Mutating a nanobody against a HigA family antidote protein

The target was an addiction module antidote protein of the HigA family, from Thalassobaculum.

Target sequence: MSLEERPAPAIPLEHLSVSAYRLSKDVHVPKSRITVILRGERAISADTALRFARYVGTSVEFWMDLQARYDLGSAVREKKGDVEGSVTPPVAGH

Starting nanobody, numbered sequentially along the chain: QVQLQESGGGLVQAGGSLRLSCAAAGRTSSLSAVGWFRQAPGKEREFVGTMFLARGITYYADSVKGRFIISRDNAKNTVYLQMNSLKPEDTAVYYCAAQLRSSGSPYEYDYWGQGTQVTVSS

Structure prediction before any mutation:
């Protein structure tokens, strides 16, 4: 068994070495949408993920997984208490 | 299949600079990214930075941003980590790692080197 399993770091989009302007022009997505995505105010849609994957040279799943982990982290911070207070987990013997 | 070999580690004084190399061999055309990680004694391995190989787009951990620069030489299938303004806190074993273009996760690296020691003395 590997003792070295580690979570990979999150990739904050605003830390990429390409500007929002250049990204917007080259992937043909409005700059305003790029800007709100970089701020974490809008999700990366499947269409945008296809464009980023082709441009950056990754799989599409790469961007969808990045978005999913971001959404999960946000949901845990914002909604965990409500979920735990309203949704009953399974119990042994039921 | 890809093999990675780090080199260039050593002892350097605080404020100094050092350049690490990550030489890749094998089916390197299958790679989407090469990244750098480090592990200090008693600590978990941490991300340093990565380069997406298609366009040379990079990103870095906050702790090294502005001080470390990833570059490459395509003719040599080699990615470099230029480390400037080194601090004792940068002391660690440094690893390069590579992702396949087919990887469905930004958090998983498919190939790892064996590491090179960097020691920054005060």
């Amino acid at each position: 068994m590997s003792l070295e399993e580690r979570p990979a770091p999150a990739i904050p989009l605003e830390h990429l070495s390409v500007s929002a302007y250049r990204l917007s022009k080259d992937v043909h997505v409005p700059k305003s949408r790029i800007t709100v995505i970089l701020r974490g105010e809008r999700a990366i849609s499947a269409d945008t993920a296809l464009r980023f994957a082709r441009y950056v040279g990754t799989s599409v799943e790469f961007w969808m997984d990045l978005q999913a982990r971001y959404d999960l982290g946000s949901a845990v911070r914002e909604k965990k208490g409500d979920v735990e207070g309203s949704v009953t987990p399974p119990v042994a013997g039921h | 299949q890809v093999q990675l070999q780090e080199s260039g580690g050593g002892l350097v004084q605080a404020g100094g600079s050092l350049r690490l190399s990550c030489a890749a061999a094998g089916r390197t055309s299958s790679l989407s990214a090469v990244g750098w990680f480090r592990q200090a004694p008693g600590k978990e391995r941490e991300f340093v930075g990565t380069m997406f190989l298609a366009r040379g787009i990079t990103y870095y951990a906050d702790s090294v941003k502005g001080r470390f620069i990833i570059s490459r030489d395509n003719a040599k299938n080699t990615v470099y980590l230029q480390m400037n303004s080194l601090k004792p806190e940068d002391t660690a074993v440094y690893y390069c790692a590579a992702q396949l273009r087919s990887s469905g996760s930004p958090y998983e690296y498919d190939y790892w080197g064996q590491g090179t020691q960097v020691t920054v003395s005060s």

All structures and binding outcomes here were computed, not measured, with each call resting on how a structure prediction model judged the interface.

The first variant was P106Y, in the binder's CDR3, where the proline sat against the target's helical residues F62, D65 and L66. Predicted affinity after P106Y was sharply reduced. The tyrosine version could not be placed reliably on the target. Proline is compact and stiffens a loop, so a large aromatic probably spoiled both fit and shape.

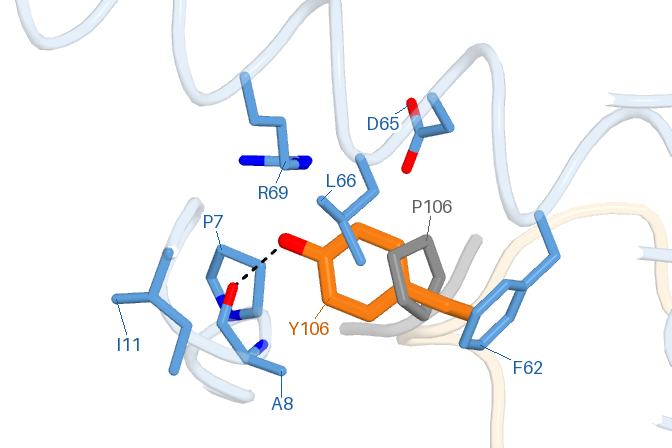
P106Y near target F62, D65 and L66, with the old side chain gray, the new one orange and target residues blue. In every panel, a dashed line is a polar contact in that particular model; the text follows the consensus of the predictions, so the two can differ.

S102P+G104F changed CDR3 at a serine that grazed target S59 and a glycine that skimmed target S59, E61, F62 and D65. What the pair did, basically, was reduce predicted binding. Both new residues met S59, and the phenylalanine also met E61. Despite some gains elsewhere, including at target H15, binder R101 lost its backbone hydrogen bond to S59, P106 left target D65 and I57 left target V18. The loop may have shifted, though neither mutation can be blamed individually.

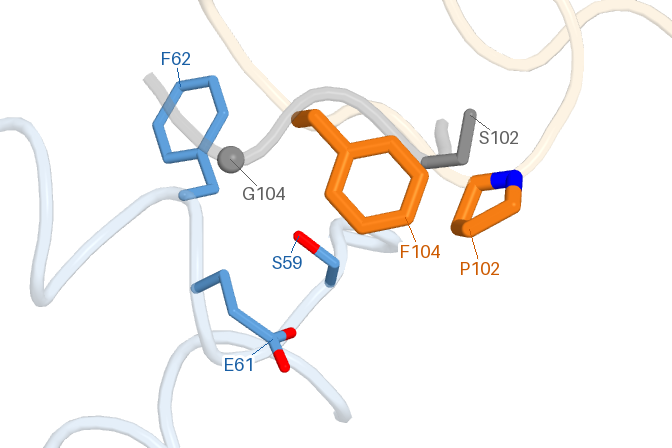
S102P+G104F beside target S59, E61 and F62.

R55Y, in CDR2, replaced an arginine that lay against the target's Y55 and hydrogen bonded to its backbone. This variant was a drop, predicted to bind far worse. No dependable pose emerged. Tyrosine presumably could not copy the reach and flexibility with which arginine found that backbone.

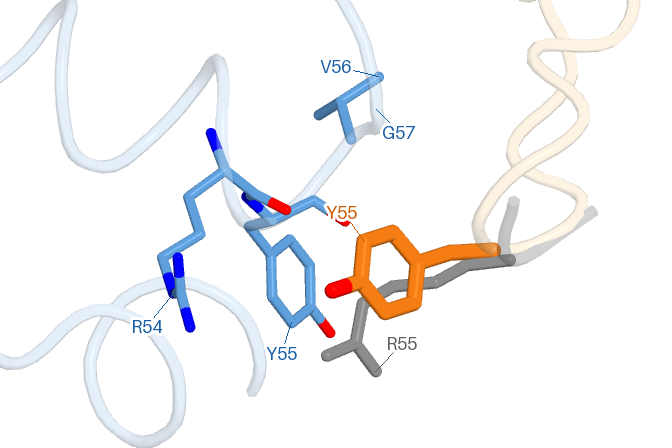
R55Y, overlaid on the earlier design's pose, with target R54, Y55 and V56.

Y107L altered a CDR3 tyrosine resting against target A8, P9, A10 and R69. The computed binding call was a large loss, and the model could not settle on a complex. A flat ring suits proline and arginine neighbors, and leucine likely could not cover the same surface.

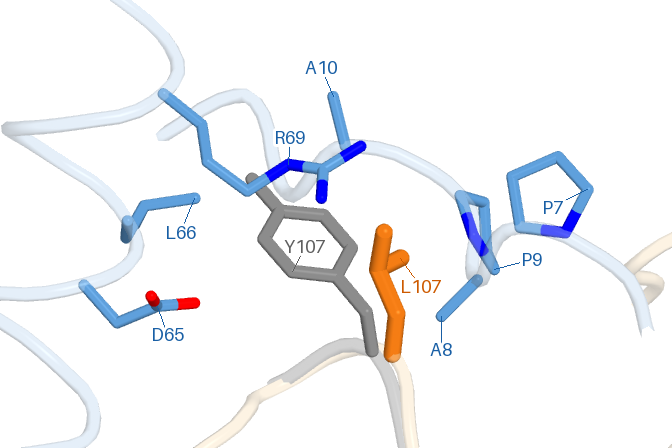
Y107L, overlaid on the earlier design's pose, with target A8, P9, A10 and R69.

A54I enlarged a CDR2 alanine that only brushed target V56 and G57. Predicted affinity was essentially unchanged, so the alanine stayed. Isoleucine made firmer contact with G57, suggesting there was room here, although this way of filling it brought no clear benefit.

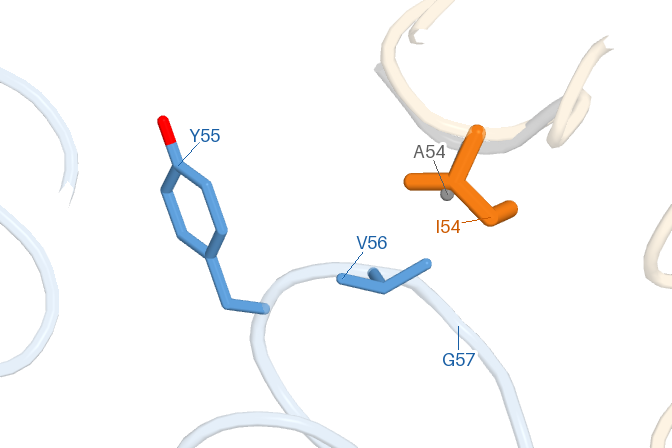
A54I next to target V56 and G57.

T58G removed the side chain of a CDR2 threonine that hydrogen bonded to target S17 through both its backbone and its hydroxyl. The effect was to reduce predicted binding, and the pose became uncertain. Glycine can still form backbone bonds, but its flexibility may have made them harder to hold in register.

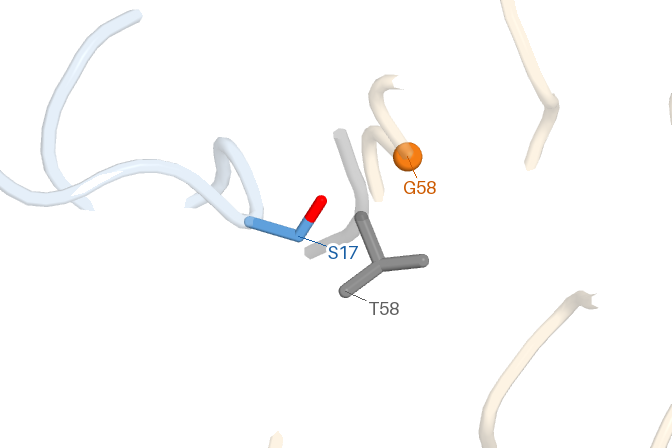
T58G beside target S17.

Y59N swapped out the neighboring CDR2 tyrosine, which leaned on target I11 and H15. This one was a drop, expected to bind much worse. With no trustworthy complex to inspect, the likely explanation is that a short, polar asparagine could not replace the ring's broad cover of that loop.

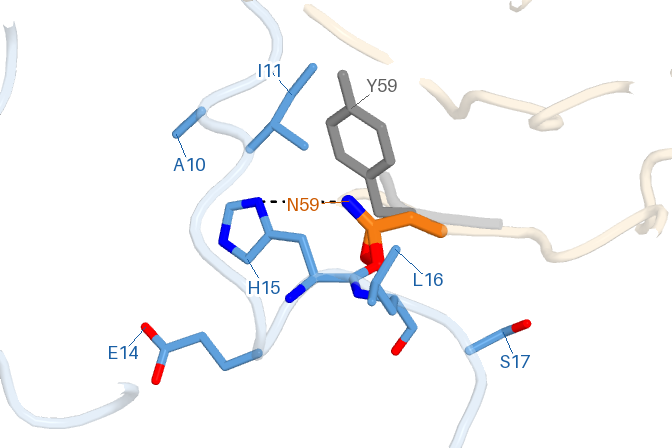
Y59N near target I11, H15 and L16.

S105T added a methyl group to a CDR3 serine that hydrogen bonded to target D65. The computed call was a gain, and this became the working design. Threonine kept the bond and also nestled against D65, so it probably helped by adding surface while preserving a hydroxyl for the carboxylate.

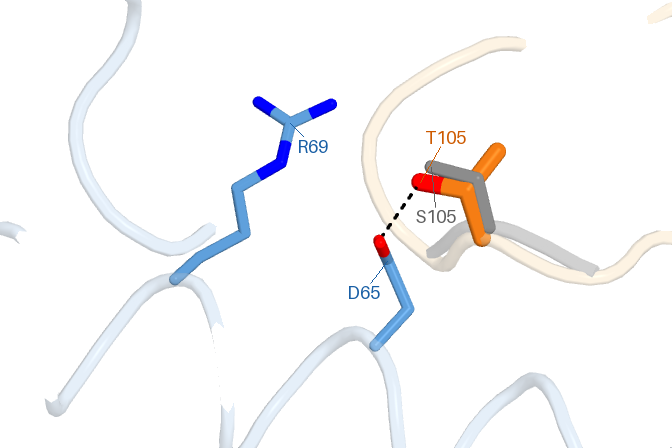
S105T with target D65 and R69.

P106W returned to the CDR3 proline, which in the working design touched target I11 as well as F62, D65 and L66. Predicted affinity fell steeply. Like tyrosine, tryptophan gave no convincing pose, supporting the idea that this spot needed something compact or rigid.

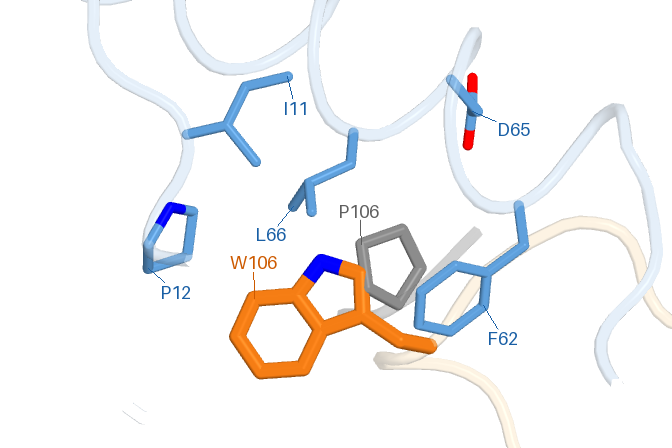
P106W among target I11, F62, D65 and L66.

G104T gave a side chain to the CDR3 glycine lying lightly over target S59, E61, F62 and D65. What it did was greatly reduce modelled binding. The threonine met E61, but binder T105 lost its hydrogen bond and packing with target D65, and P106 lost target I11. As in the earlier variant carrying G104F, nearby contacts suffered, so the loop may depend on glycine's small size or backbone freedom.

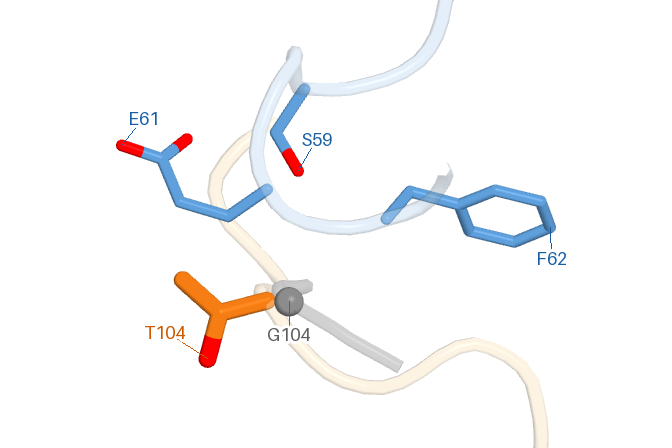
G104T beside target S59, E61 and F62.

T58F put an aromatic ring in place of the CDR2 threonine bonded to target S17. This variant was a keeper, predicted to bind better, and it joined S105T in the working design. The backbone hydrogen bonds survived, while the hydroxyl's bond gave way to ring contact with S17. Taken with T58G, this suggested that the hydroxyl was dispensable provided a side chain supported the backbone pairing.

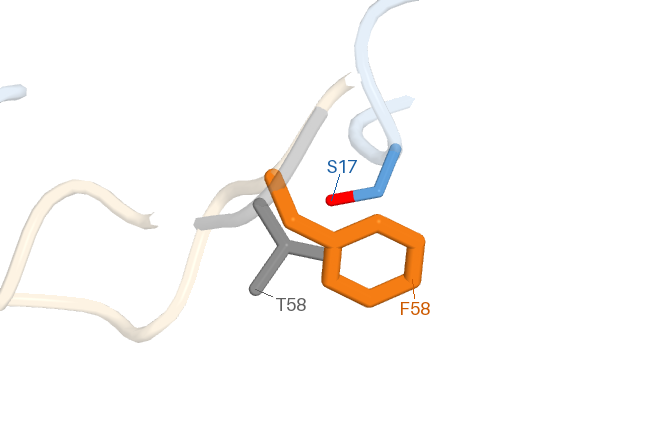
T58F against target S17.

Q99I changed a CDR3 glutamine that made only glancing contact with target F62. The predicted binding call was a loss. Isoleucine hardly reached F62 either, and binder S32 picked up a contact with target T58. These contacts do not explain the decline.

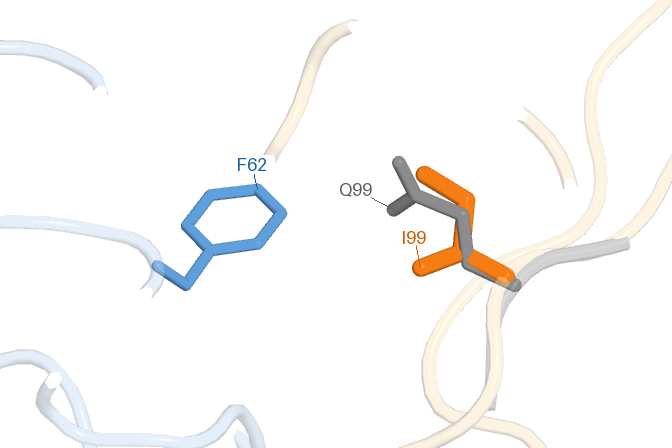
Q99I near target F62.

I57Y replaced a CDR2 isoleucine tucked against target L16, V18 and Y55. Expected affinity after the mutation was heavily reduced, and no reliable binding arrangement was found. That hydrophobic patch probably suited a branched aliphatic side chain and could not accommodate a longer ring with a polar tip.

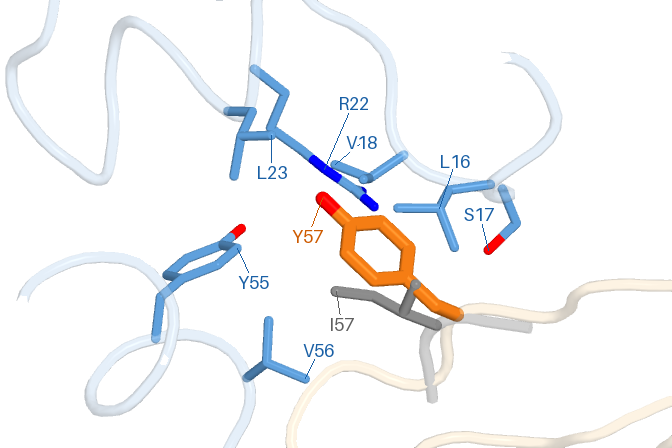
I57Y, overlaid on the earlier design's pose, with target L16, V18 and Y55.

S103G trimmed a CDR3 serine whose backbone hydrogen bonded to target S59. Basically, it cut predicted binding by a wide margin. The glycine lost that bond and only grazed S59, and binder T105 lost its bond to target D65. A second glycine beside G104 may have left the loop too floppy to present either group.

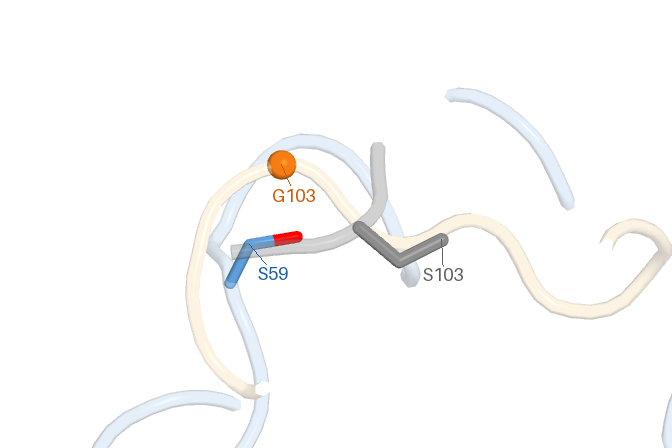
S103G beside target S59.

F58Y added a hydroxyl to the CDR2 phenylalanine, whose ring lay on target S17 and whose backbone bonded to it. The prediction was no real gain and no real loss, so phenylalanine stayed. Tyrosine made the same contacts, and its hydroxyl apparently found nothing useful to do.

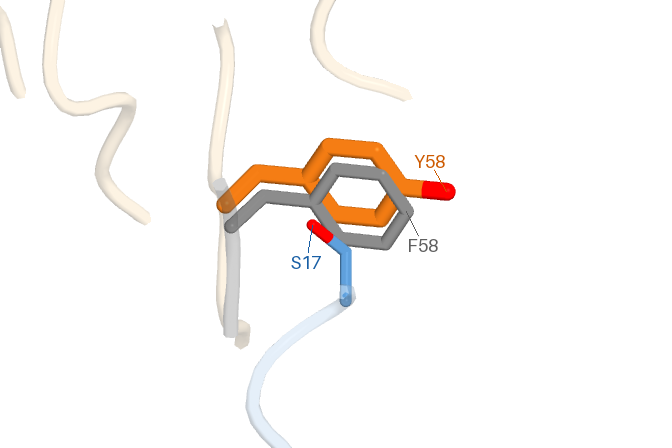
F58Y against target S17.

A54L+Q99I combined mutations at the CDR2 alanine brushing target V56 and G57 and the CDR3 glutamine grazing target F62. The computed call was a gain, and both entered the working design. Leucine settled against V56 and G57, isoleucine now properly contacted F62, and binder S32 gained a hydrogen bond to the target's G57 backbone. Since Q99I alone had hurt the same working design, leucine seems to have made the difference, perhaps by reaching V56 as isoleucine at 54 had not. A54L was never tried alone, however, so the two may have cooperated.

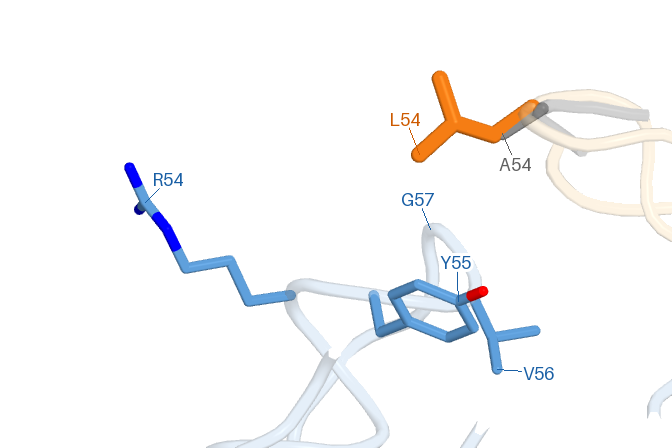
A54L, from the paired variant, with target Y55, V56 and G57.

S102Y placed a large ring at the CDR3 serine that lightly touched target S59. Predicted affinity was greatly reduced, and the model gave no credible pose. The bulk may have disturbed the neighboring binder residues R101 and S103, whose backbones bonded to S59.

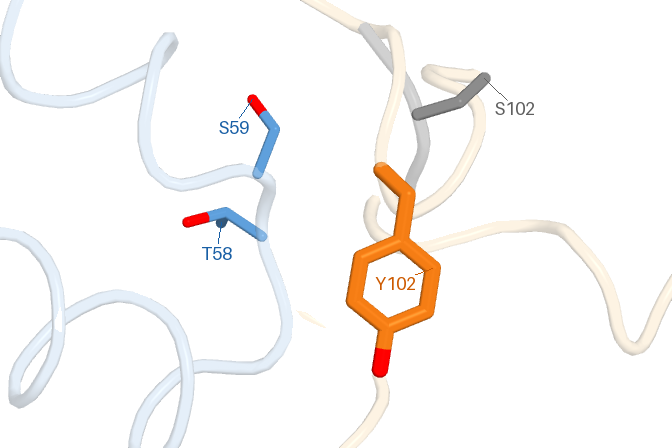
S102Y near target T58 and S59.

The best design overall was A54L+T58F+Q99I+S105T, predicted to bind far better than the starting nanobody and with a confidently modelled interface.

Final sequence: QVQLQESGGGLVQAGGSLRLSCAAAGRTSSLSAVGWFRQAPGKEREFVGTMFLLRGIFYYADSVKGRFIISRDNAKNTVYLQMNSLKPEDTAVYYCAAILRSSGTPYEYDYWGQGTQVTVSS

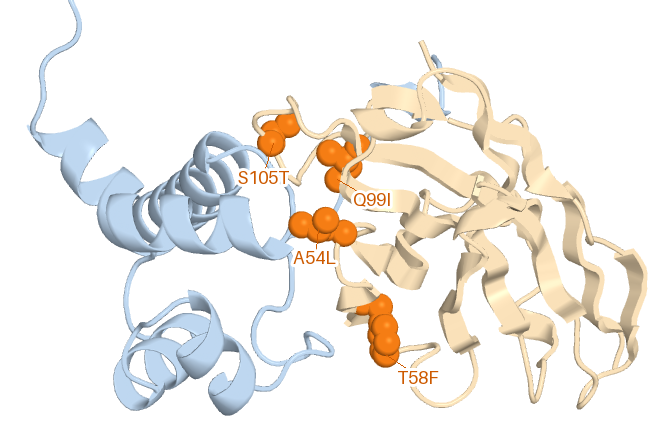
The final complex, with the target pale blue, the binder pale orange and side chains that differ from the start as orange spheres.

For this target, the predictions favored a CDR2 that combined backbone pairing with close-fitting side chains. On the binder, that meant arginine at 55 for the target's Y55 backbone, isoleucine at 57 for the L16, V18 and Y55 patch, phenylalanine or tyrosine at 58 over S17, and tyrosine at 59 along the loop around I11. Leucine at 54, against target V56 and G57, was favored together with isoleucine at 99, against target F62. Binder F47 and F52 also covered target P9 and F62 respectively, but were never varied.

In CDR3, the predictions favored preserving the backbone bonds from binder R101 and S103 to target S59, with serine at 102 and glycine at 104. They preferred threonine at 105 for target D65, compact proline at 106 against target F62 and L66, and tyrosine at 107 between target P9 and R69.

The changes they disfavored were large aromatics at binder positions 55, 57, 102 and 106, added bulk at 104, glycine at 58 or 103, smaller replacements for the tyrosines at 59 and 107, and Q99I on its own. Extra contact tended to pay in the predictions only when the existing backbone bonds and the grip on target D65 survived.